Q: What chemical problem does this site on the DUF2188 domain-containing protein from an Actinomycetes bacterium pose for an antibody Fv?

A: The surface is largely helical, with aromatic side chains set among charged and polar ones. A binder has to cover the rings while finding partners for the polar groups it buries. All binding effects and structures here are computed estimates, and only experiments could confirm them.

Q: Here are the sequences, numbered sequentially along each chain, with HC for the binder's heavy chain and LC for its light chain.

Target: MNDLDQANRYLVRVERARDGWEVRILDPHGSVVWTRHCSGEAEARTFASTVRQHVYWLSSEKFREYYRLDGDQVAGEAD

Starting Fv: VH: QVQLVQSGAEVAKPGTSVKLSCKASGYTFDLVLTQWVKQRPGQGLEWIGTIFPEEGLTGYAQKFQGKATLTADKSSKTVYMHLSSLASEDSAVYYCARLIIDLFKNETYWGQGTSVTVSS VL: DIVMTQSHLSMSTSLGDPVSITCKASQDIYGYLAWYQQKPGQSPRRLIYSAFQRDIGVPDRFTGSGAGTDFTFTISSVQAEDLAVYYCQQMFGTKYTFGGGTKLEIK

Backbone model:
Amino acid sequence: MNDLDQANRYLVRVERARDGWEVRILDPHGSVVWTRHCSGEAEARTFASTVRQHVYWLSSEKFREYYRLDGDQVAGEAD
Amino acid sequence: QVQLVQSGAEVAKPGTSVKLSCKASGYTFDLVLTQWVKQRPGQGLEWIGTIFPEEGLTGYAQKFQGKATLTADKSSKTVYMHLSSLASEDSAVYYCARLIIDLFKNETYWGQGTSVTVSS
Amino acid sequence: DIVMTQSHLSMSTSLGDPVSITCKASQDIYGYLAWYQQKPGQSPRRLIYSAFQRDIGVPDRFTGSGAGTDFTFTISSVQAEDLAVYYCQQMFGTKYTFGGGTKLEIK
Repeated sequence: MNDLDQANRYLVRVERARDGWEVRILDPHGSVVWTRHCSGEAEARTFASTVRQHVYWLSSEKFREYYRLDGDQVAGEAD
Repeated sequence: QVQLVQSGAEVAKPGTSVKLSCKASGYTFDLVLTQWVKQRPGQGLEWIGTIFPEEGLTGYAQKFQGKATLTADKSSKTVYMHLSSLASEDSAVYYCARLIIDLFKNETYWGQGTSVTVSS
Repeated sequence: DIVMTQSHLSMSTSLGDPVSITCKASQDIYGYLAWYQQKPGQSPRRLIYSAFQRDIGVPDRFTGSGAGTDFTFTISSVQAEDLAVYYCQQMFGTKYTFGGGTKLEIK
């Protein structure tokens, strides 16, 4: 019964790039804080589905720790 | 190889409760979800809920709010499901399934199922 | 809760023929859908996740497609061991509801 109390507000985007596809994580302010390049759309969408599960199940603190976002891109979580 | 072992069959009277267990053996990864699934005889799969012990988070189907409660003991790698106020419609096989959701590894493992029979 | 609908409760097919099973979500679930096979007397086995990605050890004849609300699971050439009930499960958010299942029968 804790899923609403620990909402993670990061966003996941899958975007076409010049040499393939890209999975991006955006912080609640809309800034890109993490990027992974993928050679194809299928790989990118598969990877993004896993990142979305992390968005739904990890607190903001654990999400930042897991993706190593501390100190670079996480000055304040949105609320 | 990860294996999930569920507790043994239960026979219970209406109005009582039961606590089922699901224990992993073998190597496990950091990000593991455990879901519980109900299947009445001759019927389809019903999702009951999912627990993520690492964060202490749970999600339940609306139908099972107040009926099922998921808890975990991380040290023994065991997840429990408590079913309250048992009635005949609770007679079913209950499966646990674990989903590994590490960045580069997405795998599932299913327990063998636990039969619960509610009768007077 | 998101409702998952499999419009056919059962389907009959012949060995070697293709078959497609459909699943519709009550809202956009993007691509967050899994397909399961359950043979008589057995626990379910996931075959497909992320709408199209086969699990390790799943034969190439099993494929998934779709996005948004409409999804399809296809067996390109049905074999005797494919006799089972097939379920979709949406994996959007934290509530992972199943479709009602489609039983595959072989003529």

Each variant is compared with the reference, the best design so far, which is initially this Fv. What does HC L33G/G59A do?

A: It is predicted to be strongly deleterious. HC Leu33 rests against target Trp57 in the reference, while HC Gly59 only grazes that ring. Glycine removes the leucine's hydrophobic surface and alanine adds a methyl nearby. Either could matter, but the variant has no reliable pose to inspect.

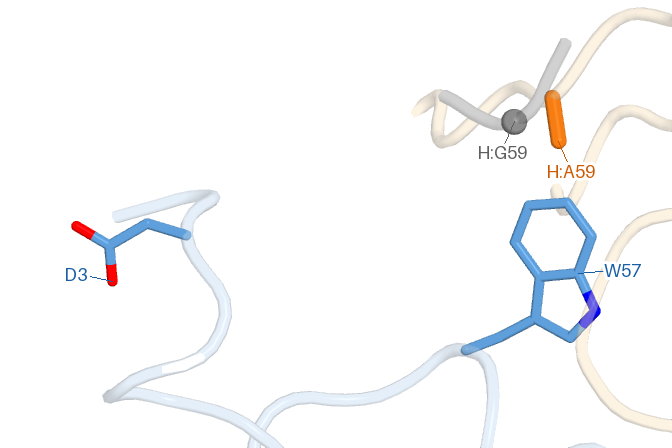
HC G59A near target Asp3 and Trp57, with old side chains in gray, new ones in orange and target residues in blue. Each close-up shows one of several predicted models, with close polar atoms joined by dashes; the text goes by what most predictions agree on, which may be fewer bonds.

Q: What about LC Y32L/F92L?

A: Computed binding goes down sharply. LC Tyr32 lies against target Ser49 and Arg52 and hydrogen-bonds to the arginine, whereas leucine keeps only the Ser49 contact. LC 92 trades a faint touch on target Tyr56 for one on Gln53. LC Ser50 also loses its bond to target Ser49, and a new bond from the LC Met91 backbone to target Gln53 apparently cannot compensate.

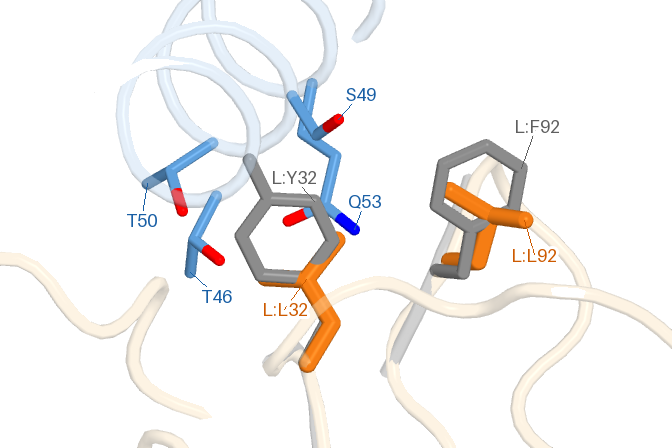
LC Y32L/F92L by target Thr46, Ser49, Thr50 and Gln53, with the old binder overlaid on the new pose.

Q: How does HC L33R/L57W fare?

A: The pair is predicted to be very harmful. Both HC leucines sit against target Trp57, and Leu57 also meets target Asn2. A charge and a bulky ring may fit poorly there, though no dependable pose emerges to show it.

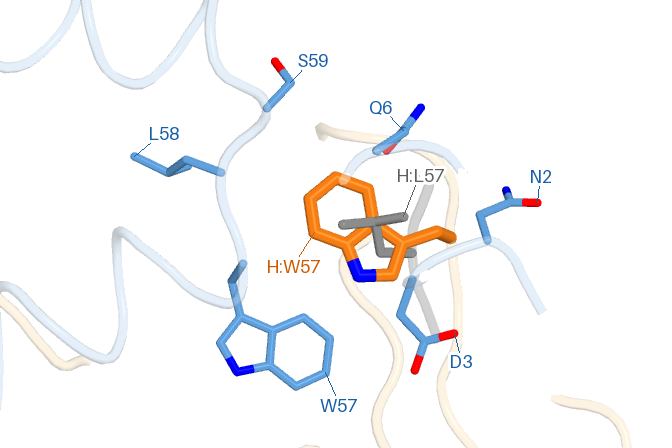
HC L57W overlaid on the reference pose, near target Asn2, Trp57 and Leu58.

Q: And HC D102S with LC Y96P?

A: Computed binding falls steeply. HC Asp102 only brushes target Thr50 and Tyr66, while LC Tyr96 hydrogen-bonds to target Trp57. Proline cannot replace that bond and may distort CDR-L3, but the variant's placement is too uncertain to assign a cause.

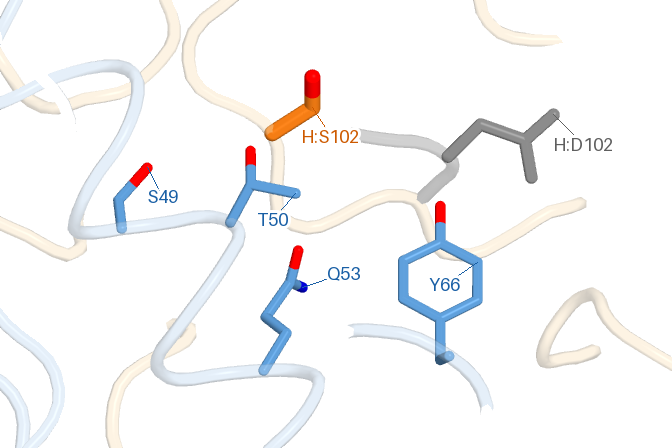
HC D102S overlaid on the reference pose, near target Thr50, Gln53 and Tyr66.

Q: What happens with LC F92Y/Y96N?

A: It is predicted to be deleterious. LC Tyr92 skims target Tyr56 just as phenylalanine does. The short LC Asn96 loses the bond to target Trp57 and finds no lasting partner, and HC Leu103 comes off target His54. Those losses plausibly explain the drop.

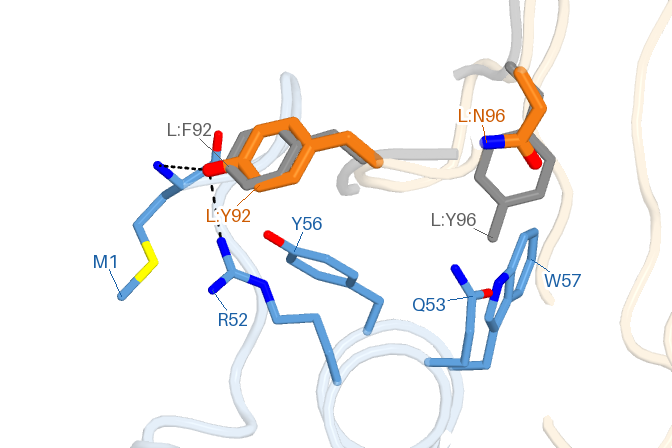
LC F92Y/Y96N beside target Gln53, Tyr56 and Trp57.

Q: What is the effect of HC L33N with LC F52Q?

A: Computed binding goes far down. Polar amides replace two hydrophobic contacts: HC Leu33 on target Trp57, and LC Phe52 on target Ala42 and Arg45. No trustworthy pose results. Every variant so far that replaces HC Leu33 does badly, which suggests it matters, although each carries a second change.

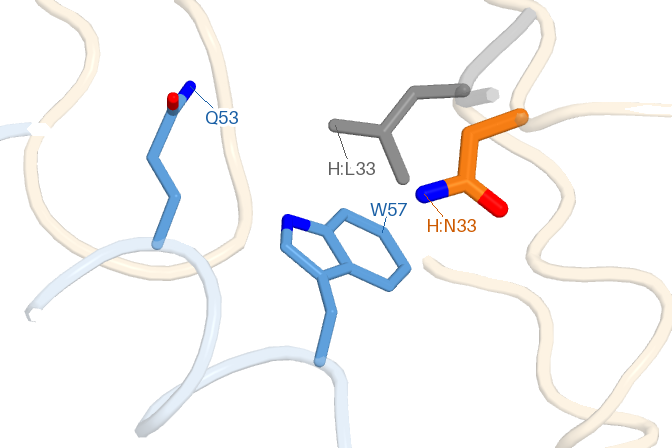
HC L33N overlaid on the reference pose, near target Gln53 and Trp57.

Q: How about HC L99V with LC Y32R?

A: This is predicted to be strongly harmful. HC 99 loses its slight contact with target Gln53. LC Arg32 stays on target Ser49 and bonds to Gln53, but gives up Arg52, perhaps because like charges repel. The binder shifts, and LC Ser50 loses its bond to target Ser49.

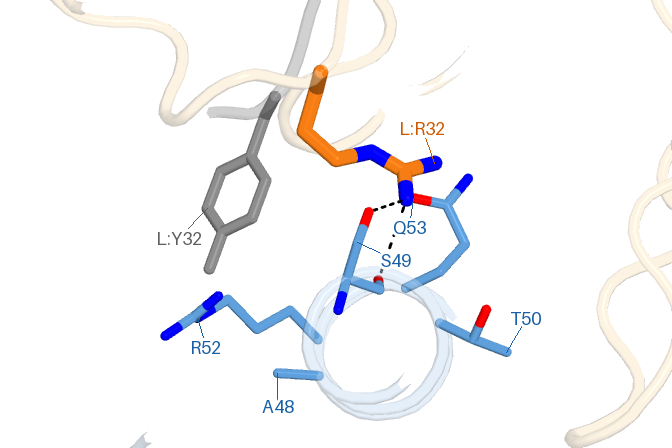
LC Y32R among target Ser49, Arg52 and Gln53.

Q: What does HC L99F/D102E do?

A: It is predicted to be beneficial and becomes the reference. Where HC Asp102 merely grazes the target, Glu102 hydrogen-bonds to target Tyr66. The HC Glu54 backbone also gains a bond to target Lys62. HC Phe99 lacks even leucine's light touch on target Gln53, so any contribution from it is probably indirect.

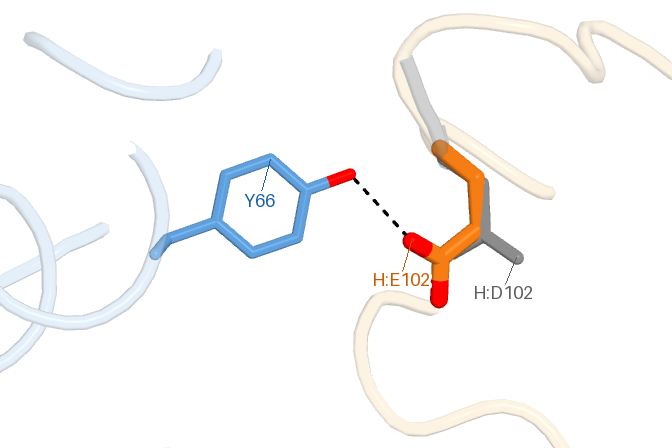
HC D102E beside target Tyr66.

Q: What about HC E102D with LC Y32S?

A: The combination is predicted to be neutral, so the reference stands. HC Asp102 keeps the bond to target Tyr66, so glutamate's extra length is not required for it. LC Ser32 only brushes target Ser49 and Arg52, which tyrosine covers, and LC Phe52 leaves target Ala42 and Arg45. New packing of HC Leu103 on target Thr50 may offset that.

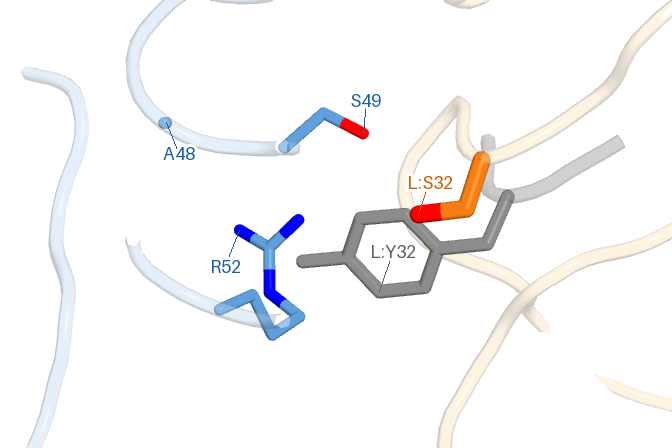
LC Y32S near target Ala48, Ser49 and Arg52.

Q: And HC L31R with LC Y32G?

A: Computed binding stays about level, and neither change is kept. HC Arg31 retains leucine's contacts with target Leu58 and Tyr66 but loses His54. LC Gly32 leaves target Arg52 and scarcely reaches Ser49. LC Tyr30 now lies against that arginine, which may make up for the missing ring.

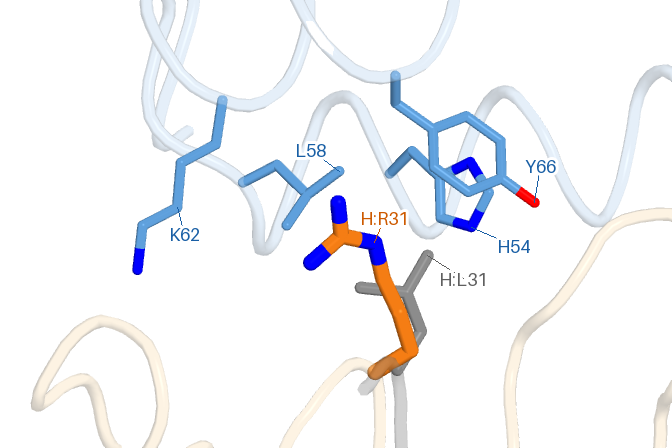
HC L31R near target His54, Leu58, Lys62 and Tyr66.

Q: How does HC L57R with LC Y32L fare?

A: Computed binding goes up, making this the reference. HC Arg57 keeps leucine's contact with target Trp57 and extends to Ala7. LC Leu32 covers target Ser49 and Arg52, as tyrosine does, and adds Tyr56. Either added contact could help. The same Y32L belongs to the much poorer variant with LC F92L, so its value seems to depend on the surrounding residues.

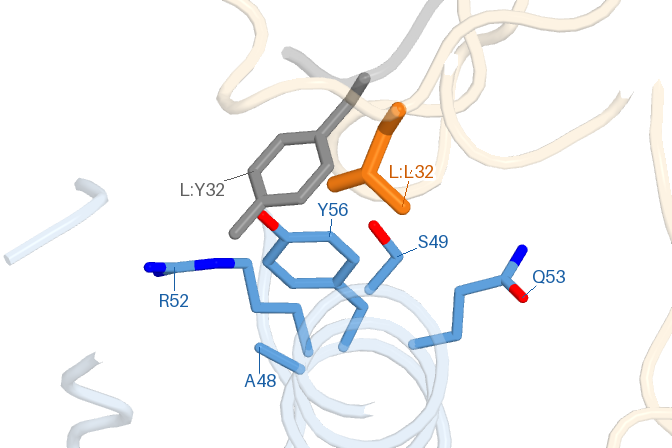
LC Y32L among target Ser49, Arg52 and Tyr56.

Q: What comes of LC F92Y/Y96F?

A: It is predicted to be harmless, with no gain to carry forward. Either ring at LC 92 rests on target Tyr56. LC Phe96 exchanges the hydrogen bond to target Trp57 for packing, suggesting that the bond itself is dispensable. Target Gln53 gains a bond from the LC Met91 backbone and loses contact with HC Ile101.

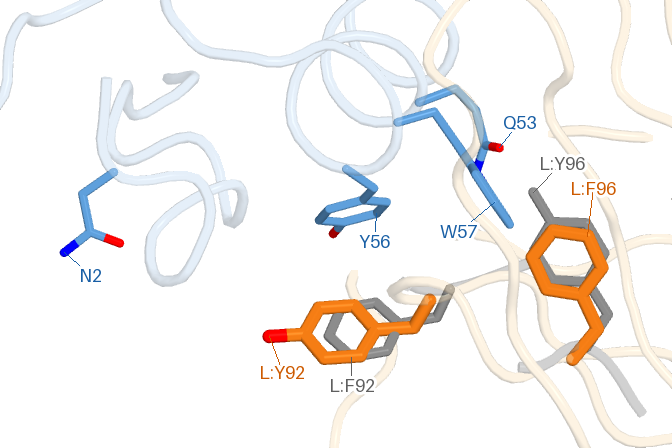
LC F92Y/Y96F near target Gln53, Tyr56 and Trp57.

Q: What about HC I101S with LC K95Y?

A: These changes are predicted to be highly deleterious. HC Ile101 sits against target Gln53 and His54 and bonds to the histidine through its backbone, while LC Lys95 hardly reaches target Asp5. Losing isoleucine's hydrophobic bulk is a plausible cause, but there is no reliable pose, and the tyrosine could contribute.

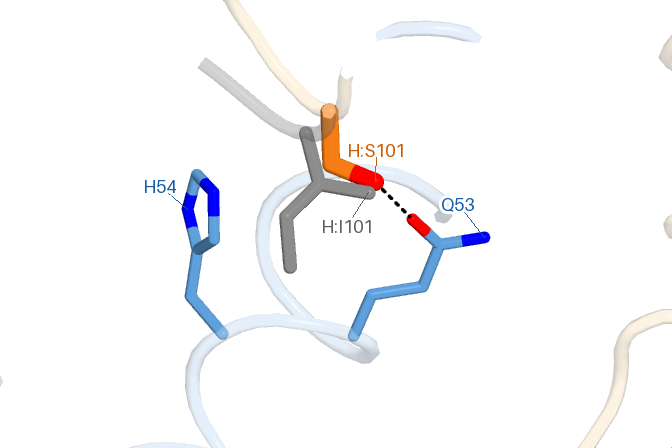
HC I101S near target Gln53 and His54.

Q: And HC F52Y with LC Y96Q?

A: The pair is predicted to be helpful and becomes the reference. HC Tyr52 keeps phenylalanine's contacts with target Trp57 and Leu58. LC Gln96 drops the bond to target Trp57, only skimming it and Gln53. The gain may lie elsewhere: HC Arg57 bonds to the target Tyr56 backbone, and the LC Met91 backbone to target Gln53. Meanwhile HC Glu55 leaves target Leu58, and HC Ile101 leaves target Gln53. Neither change can be credited alone.

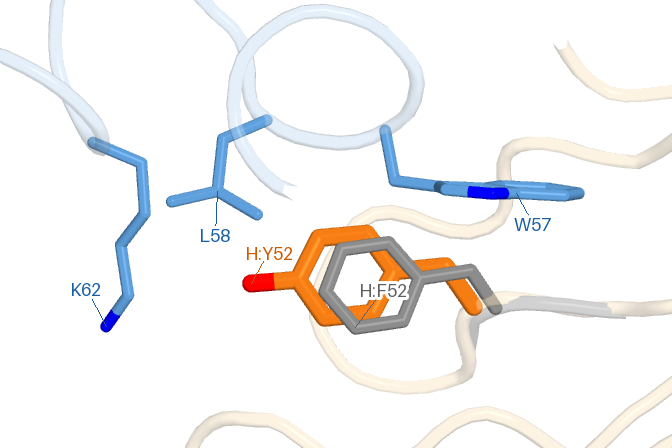
HC F52Y beside target Trp57, Leu58 and Lys62.

Q: What does HC R57Y with LC G93M do?

A: Computed binding drops greatly. In the reference, HC Arg57 forms a salt bridge with target Asp5, besides its contacts with Ala7, Tyr56 and Trp57. Tyrosine cannot supply that charge. Methionine may also crowd the spot where LC Gly93 grazes target Asp5, Tyr56 and Trp57. With no dependable pose, both remain inferences.

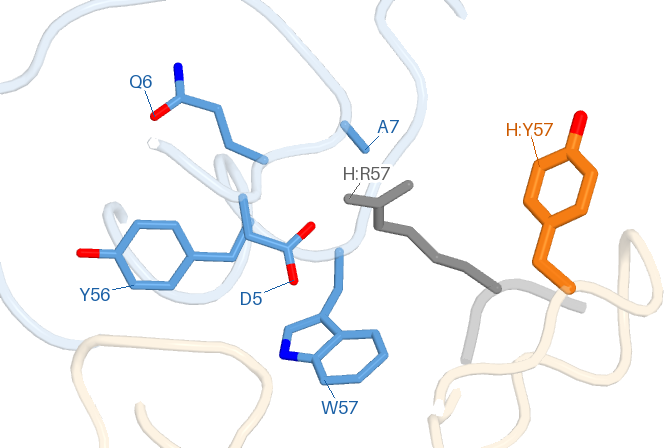
HC R57Y overlaid on the reference pose, near target Asp5, Ala7, Tyr56 and Trp57.

Q: How about HC F104Y with LC F52L?

A: It is predicted to be neutral, leaving the reference in place. HC Tyr104 keeps the packing on target Arg36 and Phe47 and adds a hydrogen bond to the arginine. LC Leu52 covers target Ala42 and Arg45 as phenylalanine does. Elsewhere, gains and losses seem to cancel: LC Ser50 replaces LC Tyr49 against target Thr46 and HC Ile101 regains target Gln53, but LC Gln53 and LC Met91 lose their hydrogen bonds to the target.

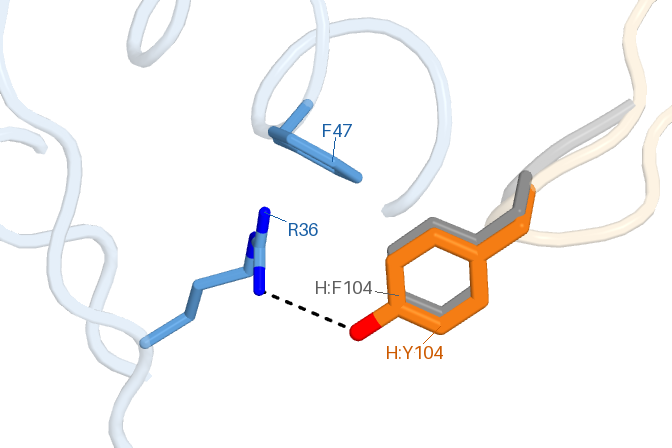
HC F104Y beside target Arg36 and Phe47.

Q: Which design is best overall?

A: The one carrying HC F52Y/L57R/L99F/D102E and LC Y32L/Y96Q. Its computed binding is far above that of the starting Fv, and its interface is modelled with confidence.

Final Fv: VH: QVQLVQSGAEVAKPGTSVKLSCKASGYTFDLVLTQWVKQRPGQGLEWIGTIYPEEGRTGYAQKFQGKATLTADKSSKTVYMHLSSLASEDSAVYYCARFIIELFKNETYWGQGTSVTVSS VL: DIVMTQSHLSMSTSLGDPVSITCKASQDIYGLLAWYQQKPGQSPRRLIYSAFQRDIGVPDRFTGSGAGTDFTFTISSVQAEDLAVYYCQQMFGTKQTFGGGTKLEIK

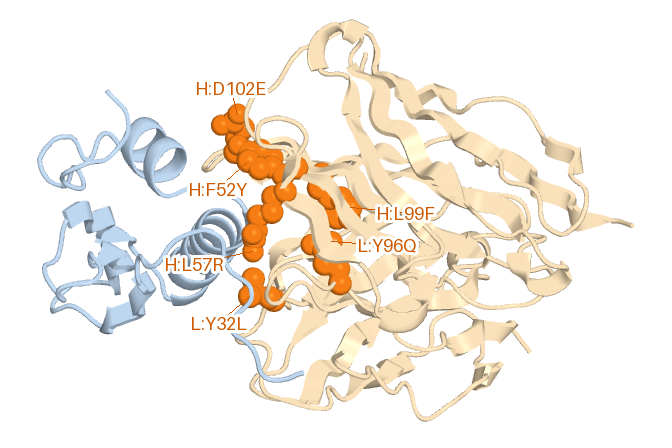
The whole final complex, with the target pale blue, the binder pale orange and side chains that differ from the start as orange spheres.

Q: What does this target want from a binder?

A: The predictions favor a largely hydrophobic cover for target Trp57, built from HC Leu33, Thr50 and Tyr52 and LC Thr94. They also favor nonpolar bulk at HC 101 and 103, against target His54, Phe47, Tyr66 and Tyr67, and rings at HC 104 and LC 92, against target Phe47 and Tyr56 respectively.

Around that core they favor matched polar groups: arginine at HC 57 for target Asp5, and acids at HC 54, 55 and 102 for target Lys62, Ser59 and Tyr66. LC 32 and 96 accept several side chains depending on context, with leucine and glutamine in the best design.

They argue against replacing HC Leu33, shrinking HC Ile101, putting a large ring at HC 57, placing arginine at LC 32, or using proline or asparagine at LC 96. Because every variant carries two changes, each of these warnings comes from a pair and may not hold for the single change.